# A nanobody against a helical face of flagellin

The binder covers a mostly helical surface of flagellin from Alphaproteobacteria. A nonpolar patch of leucine, phenylalanine and alanine lies there beside a run of acidic side chains.

Target sequence: MTALLSRNPAAAYRRVEVDARIEAARGGELTRICLEEVVTALGQALLAIERNPGVAPREALARAHGIALWLGRSVDPANPLHEALVQFYGGLASLIRRNMVRAVPEEIAQVRCDFADLLEAAEAS

Starting nanobody: QVQLVETGGGLVQPGGSLRLSCTASGFISITDKMHWVRQAPGKGLEWLSSILVVNGVTSYADSVKGRFTISRDNAKNTLYLQMNSLQPDDTAVYFCARARKIYDGSVKIYWGQGTQVTVSS

Predicted complex (target, then binder):
Amino acid sequence: MTALLSRNPAAAYRRVEVDARIEAARGGELTRICLEEVVTALGQALLAIERNPGVAPREALARAHGIALWLGRSVDPANPLHEALVQFYGGLASLIRRNMVRAVPEEIAQVRCDFADLLEAAEAS
Amino acid sequence: QVQLVETGGGLVQPGGSLRLSCTASGFISITDKMHWVRQAPGKGLEWLSSILVVNGVTSYADSVKGRFTISRDNAKNTLYLQMNSLQPDDTAVYFCARARKIYDGSVKIYWGQGTQVTVSS
Repeated sequence: MTALLSRNPAAAYRRVEVDARIEAARGGELTRICLEEVVTALGQALLAIERNPGVAPREALARAHGIALWLGRSVDPANPLHEALVQFYGGLASLIRRNMVRAVPEEIAQVRCDFADLLEAAEAS
Repeated sequence: QVQLVETGGGLVQPGGSLRLSCTASGFISITDKMHWVRQAPGKGLEWLSSILVVNGVTSYADSVKGRFTISRDNAKNTLYLQMNSLQPDDTAVYFCARARKIYDGSVKIYWGQGTQVTVSS
């Protein structure tokens, strides 16, 4: 780990822990971790709006957007719901991107809810 | 905007069977629940069955367990209700419905127009 050496040891430690979880994950577990992370990032975006109204929370939204794009590209082509899942992730990614220009808290909250619903459904199967 | 259209209703003798179809025009979110609900003459709405699109998990009202089967054809974006052992008290307008969870904890429901099922000898 060479990036940001000695600037923030606690942040570097957290990065290593998250990376280890990602590398240990298999198939469905990796998807679940990414769904958890996008829900978290969207929650952070909503908190940032509370702290600084009128300023788009671009950092948190950029993290969420990148995860949503990865989820869309990672759908198994053999999944019977492949097309529907790709459209689901793509639509949510588009809404996140639009909110980087002008944040609408209710829209961000609904995107977060939609990802959380998918996470809940994935855990129940 | 999503529209739901039910077909397959009609007149059937007691003990008979029908299969209802519900076709969605437009996009249905994979995290939505799809439902069958009926309304008998002069009565309120009665929930019958549901299916969660993304994982196929189903549930049924006690009044129809063992007689009715909900299913979905993902490729055709079509919901089905197979109804067996029909009796006169199954006479009703049958609706399909789409339920979407909203961030505020409420559920938004989109209704089809309904299809009449009449069970009479």

Residues are numbered sequentially along each chain, not by an antibody scheme. All structures and binding outcomes here come from computation, not measurement.

At the start, the binder's CDR1 loop rests on the nonpolar patch around target Phe88, while CDR3 follows the target helix from Glu106 to Glu120. Each mutant is made from, and compared with, the parent sequence, meaning the best design so far.

## CDR3 and the target helix

How would binding shift if the binder took on Y103K?

Result: It is predicted to weaken greatly. Binder Tyr103 lies against target Glu106, Ala109 and Gln110, with a backbone hydrogen bond to Gln110. With lysine, no reliable binding position emerges. The broad ring probably offers packing that a flexible cation cannot replace, even near a glutamate.

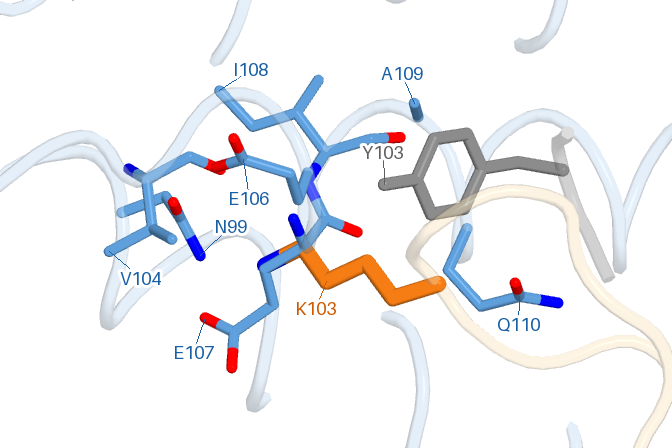
Y103K near target Glu106, Ala109 and Gln110, with the old side chain gray, the new one orange and target residues blue. These views use one predicted model apiece and draw its polar contacts as dashes; a bond that most other predictions lack is treated as absent in the text.

Does the I102L mutant have more or less affinity than the parent sequence?

Result: Less, by prediction. Both isoleucine and leucine only graze target Gln110 and Cys113, so the contacts do not explain the loss.

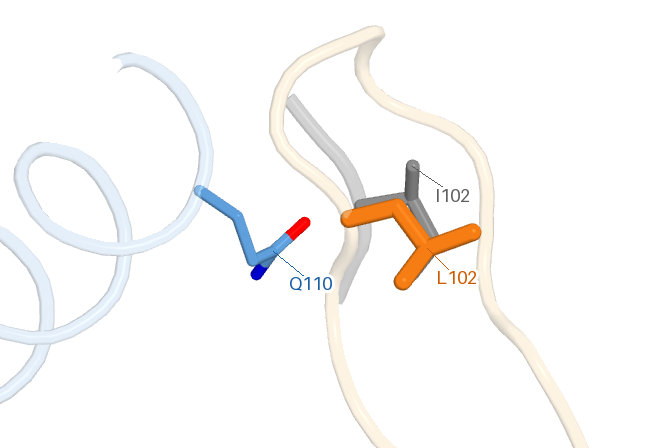
I102L beside target Gln110.

## CDR1 and its neighboring loops

How does the T31W mutant compare with the parent sequence?

Result: Its predicted affinity falls short. Binder Thr31 sits against target Phe88, Asp117 and Leu118, whereas the mutant cannot be placed with confidence. Tryptophan may be too bulky for this space.

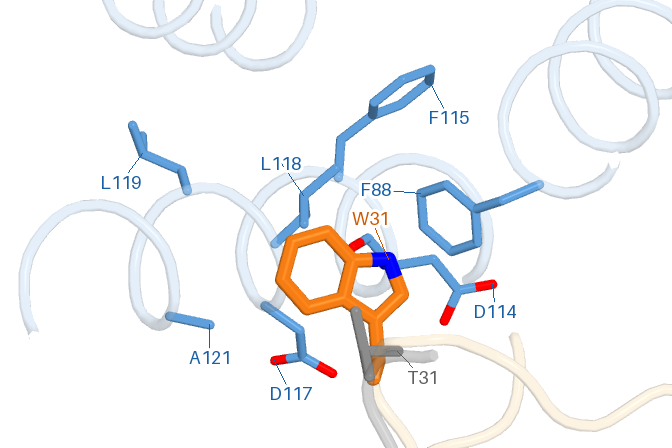
T31W among target Phe88, Asp117 and Leu118.

Weaker or stronger: the binder with T31V+V54L+I102D?

Result: Much weaker, as modelled. In the parent sequence, Thr31 is well packed, while Val54 skims target Leu81, Leu118 and Ala121 and Ile102 is peripheral. The mutant has no dependable placement. An aspartate might be unwelcome near the acidic helix, but no single swap can be blamed.

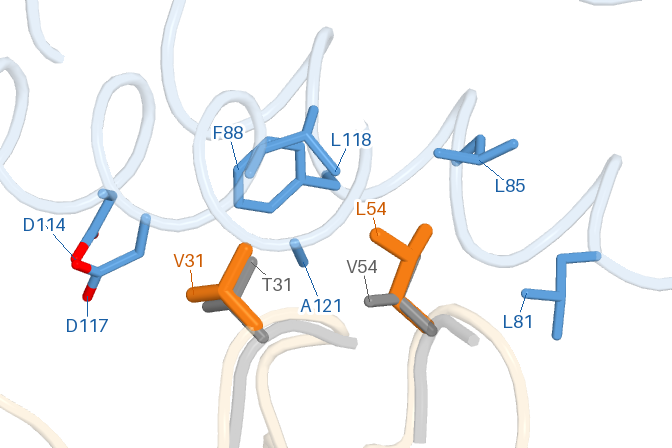
T31V and V54L with target Leu81, Phe88, Leu118 and Ala121.

True or false: T31R changes how well the binder holds the target.

Result: True; it is predicted to bind far less well. Threonine's packing gives way to an uncertain complex. Although target Asp114 and Asp117 are nearby, a long, charged arginine probably suits the nonpolar Phe88 and Leu118 beside them poorly.

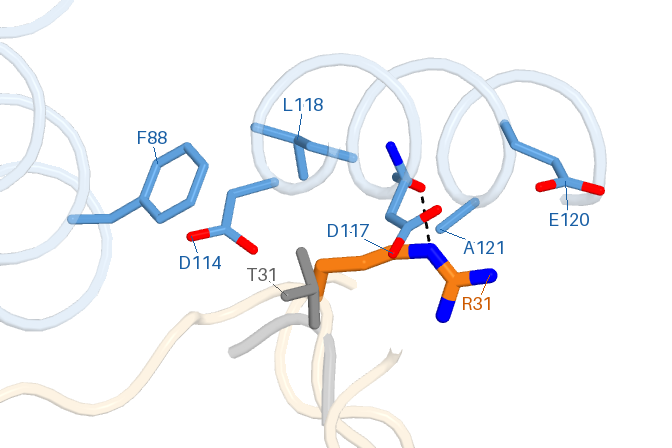
T31R near target Phe88, Asp114, Asp117 and Leu118.

What is the binding outcome of T31N+V54I+N55G?

Result: A large predicted reduction. The swaps alter the binder's packed Thr31 and two marginal residues, Val54 and Asn55, the latter brushing target Ala121 and Ser125. No trustworthy arrangement results. Asparagine brings more polarity to the nonpolar patch and glycine can loosen a loop, but their effects are not separated here.

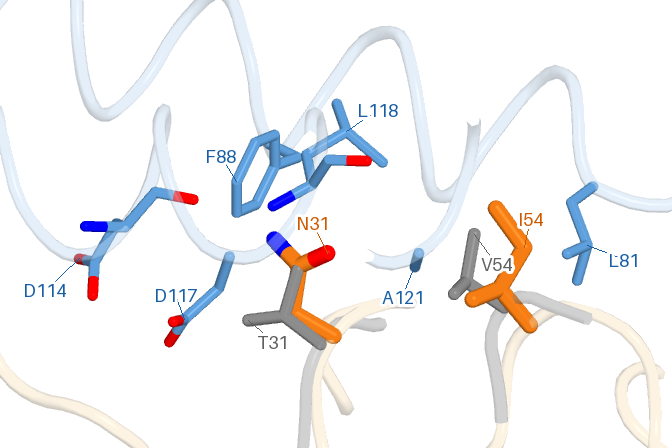
T31N and V54I with target Leu81, Phe88, Leu118 and Ala121.

How would binding shift with V54L+N55R+I102L?

Result: It is expected to weaken. Binder Leu54 packs against target Leu118 and Ala121 more fully than valine, and framework Asn74 gains contact with target Ala84. Binder Arg55 and Leu102 remain marginal. However, binder Thr31 loses target Leu118, and binder Lys101 stops packing against target Cys113 and Asp117. These losses may outweigh the gains, and I102L is already unfavorable alone.

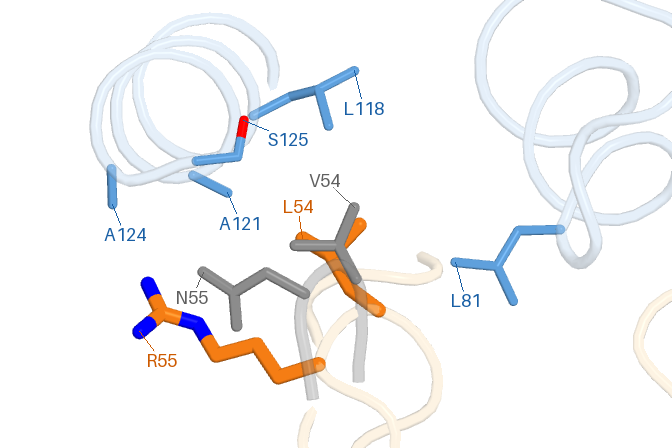
V54L and N55R near target Leu118, Ala121 and Ser125.

Does the I30Y mutant hold more or less affinity than the parent sequence?

Result: Far less, by prediction. Binder Ile30 nestles against target Ala84, Leu85 and Phe88, and the tyrosine mutant finds no convincing fit. This nonpolar site seems too tight for a large ring tipped with a hydroxyl.

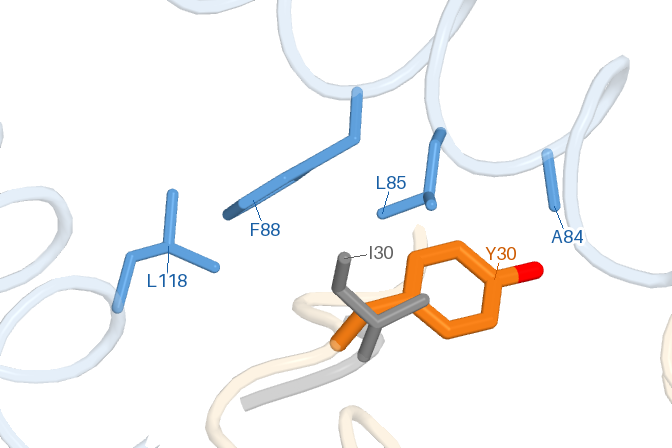
I30Y against target Ala84, Leu85 and Phe88.

## CDR3 and the acidic residues

How does I102Y compare with the parent sequence, which is still the starting design?

Result: It falls short in computed affinity. Binder Ile102 hardly meets target Gln110 and Cys113, yet tyrosine leaves the binding position uncertain. Such light contacts offer no explanation, though an effect on loop shape is possible.

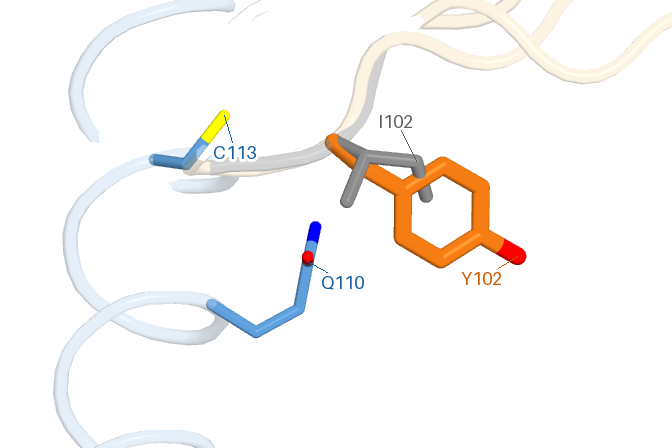
I102Y beside target Gln110 and Cys113.

Weaker or stronger: the binder with T31V+K101R+I102D?

Result: Weaker, as modelled. Binder Lys101 forms salt bridges with target Asp117 and Glu120, but the mutant is too uncertainly placed to assign new contacts. It shares T31V and I102D with an earlier unfavorable mutant, which casts suspicion on that pair without singling out either.

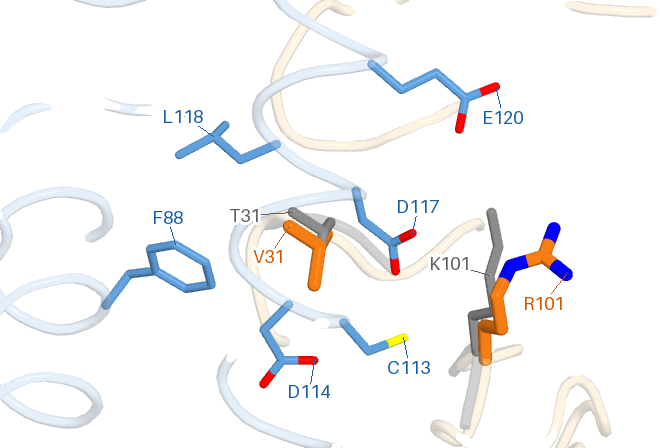
K101R and T31V with target Phe88, Asp117 and Glu120.

True or false: K101R alone changes how well the binder holds the target.

Result: False; predicted binding is about the same. Arginine keeps both salt bridges, the packing against target Cys113 and Asp117, and the backbone hydrogen bond to target Gln110. Either long cation appears to serve, which points to the other swaps in the preceding mutant. The parent sequence keeps lysine.

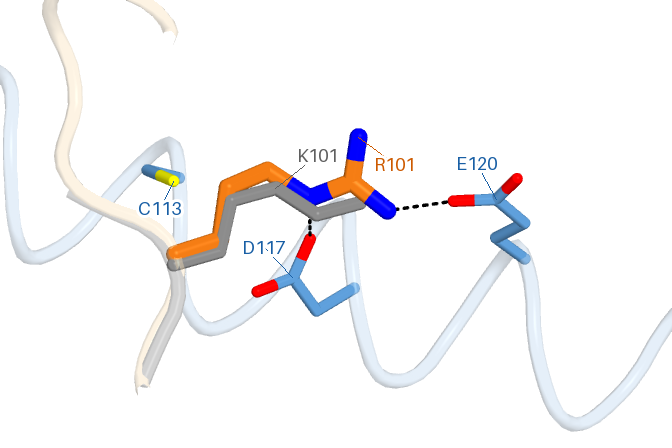
K101R near target Cys113, Asp117 and Glu120.

What is the binding outcome of R100T?

Result: A large predicted reduction. Binder Arg100 leans on target Gln110 and forms a salt bridge with target Asp114. Threonine is short and neutral, so it plausibly replaces neither contact, and the mutant has no reliable placement.

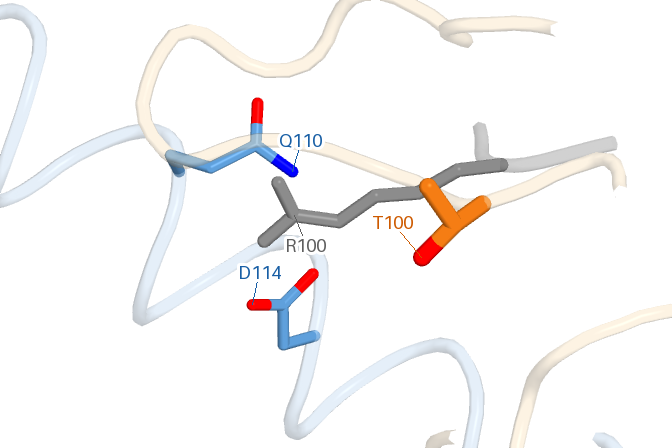
R100T beside target Gln110 and Asp114.

## CDR1 on the nonpolar patch

How would binding shift if the binder took on I30V?

Result: It is predicted to strengthen, and I30V joins the parent sequence. Valine touches the same target residues as isoleucine, Ala84, Leu85 and Phe88, so the contacts alone do not explain the gain. Taken with the tyrosine result, it suggests a snug site where one carbon fewer fits more easily.

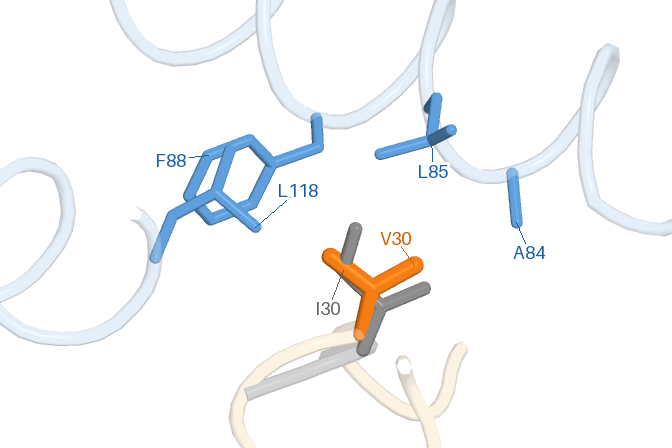
I30V against target Ala84, Leu85 and Phe88.

Does adding T31I give more or less affinity than the parent sequence has?

Result: More, by prediction, and the swap is carried forward. Isoleucine keeps threonine's contacts with target Phe88, Asp117 and Leu118 and also reaches Asp114. It branches like threonine but is wholly nonpolar, probably suiting the patch without tryptophan's bulk or arginine's charge. Meanwhile, binder Arg100 loses its contacts with target Gln110 and Asp114, so its salt bridge is apparently dispensable in this setting.

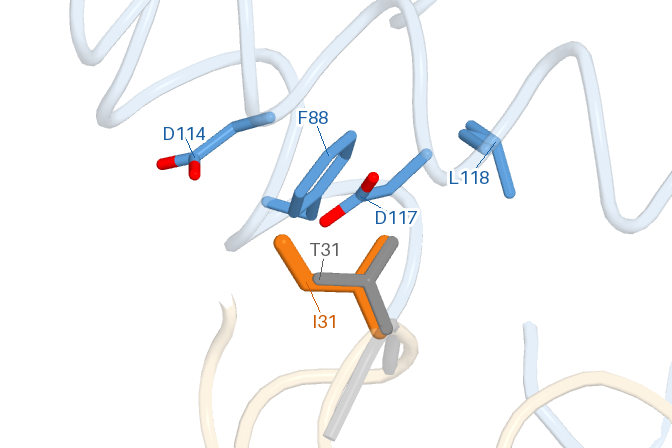
T31I among target Phe88, Asp114, Asp117 and Leu118.

## The rim of the interface in CDR3 and CDR2

How does I102Y compare with the parent sequence now that both carry I30V+T31I?

Result: It again falls short in predicted affinity. Tyrosine, like isoleucine, only brushes target Gln110 and Cys113. Binder Arg100 regains its salt bridge with target Asp114, but binder Lys101 loses its packing against target Cys113 and Asp117. The ring may shift the loop while adding little contact of its own.

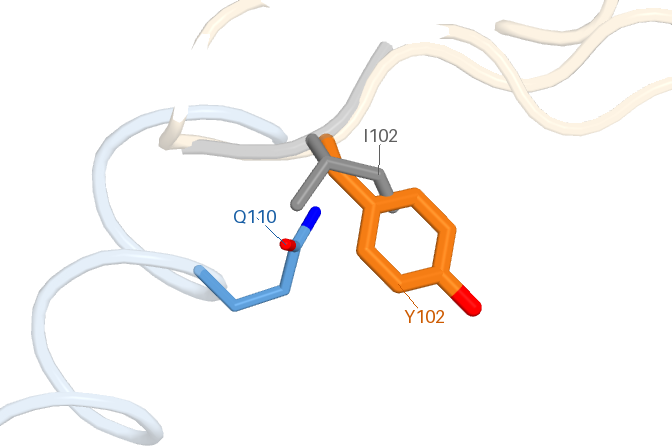
I102Y beside target Gln110.

Weaker or stronger: the binder with L52F+I102R+K108D?

Result: Stronger, as modelled, and all three swaps enter the parent sequence. Binder Leu52 contacts only target Ala121, whereas phenylalanine spans Glu120, Ala121 and Ala124. Binder Arg102 stays peripheral, and position 108 has no steady target contact before or after.

Elsewhere, binder Lys33 gains a salt bridge with target Glu120, and binder Val54 and Asn55 settle against target Leu85 and Ala121, respectively. Packing is lost between binder Phe27 and target Gln87, and between binder Lys101 and target Cys113. The wider reach of phenylalanine is a plausible contributor, but no mutant isolates it.

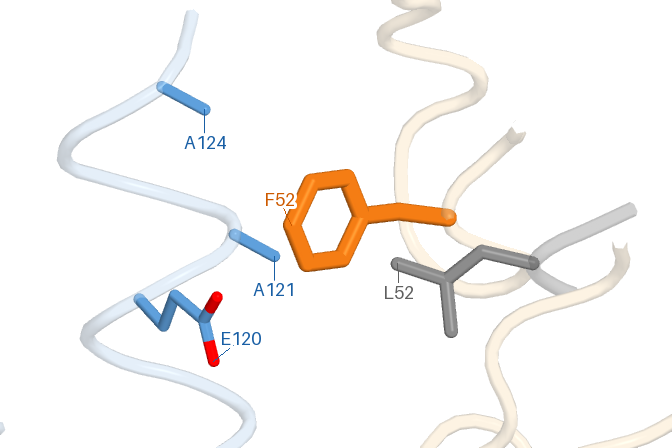
L52F with target Glu120, Ala121 and Ala124.

True or false: N55E changes how well the binder holds the target.

Result: True; it is predicted to bind far less well, so asparagine stays. Binder Asn55 now rests on target Ala121 and hydrogen bonds to its backbone, while the glutamate mutant has no credible placement. A carboxylate cannot donate a hydrogen bond, and its charge is probably unwelcome near target Glu120 and Glu123.

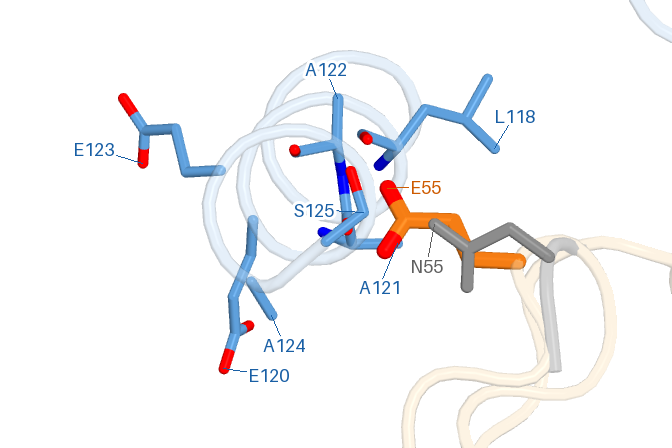
N55E near target Glu120, Ala121 and Glu123.

## The whole interface

The best design carries I30V+T31I+L52F+I102R+K108D. Its interface is modelled with confidence, and it is predicted to bind far better than the starting nanobody.

Final sequence: QVQLVETGGGLVQPGGSLRLSCTASGFISVIDKMHWVRQAPGKGLEWLSSIFVVNGVTSYADSVKGRFTISRDNAKNTLYLQMNSLQPDDTAVYFCARARKRYDGSVDIYWGQGTQVTVSS

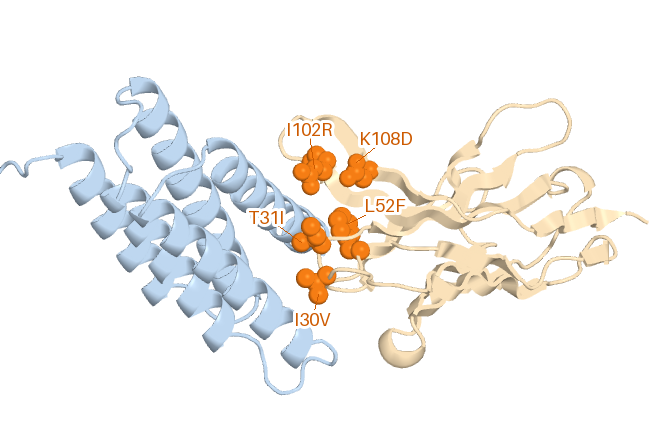
The final complex, with the target pale blue, the binder pale orange and side chains that differ from the start as orange spheres.

On the nonpolar patch around target Phe88, the predictions favor branched aliphatic side chains: valine at binder position 30 and isoleucine at 31, supported by Val54. Along the acidic helix, they favor lysine or arginine at binder position 101, facing target Asp117 and Glu120, and tyrosine at 103, lying over target Ala109 and Gln110. Binder Arg100 is worth keeping, although its salt bridge is absent from the final design.

Near target Ala121 and Ala124, the favored design uses binder Phe52 and Val57 for packing and Asn55 for a hydrogen bond, while Lys33 pairs with target Glu120. The evidence supports binder Phe52, Arg102 and Asp108 only as a group.

The predictions argue against large rings at binder positions 30 and 31, arginine at 31, glutamate at 55, threonine at 100 and lysine at 103. They also disfavor leucine and tyrosine at 102, a position that matters despite scarcely meeting the target.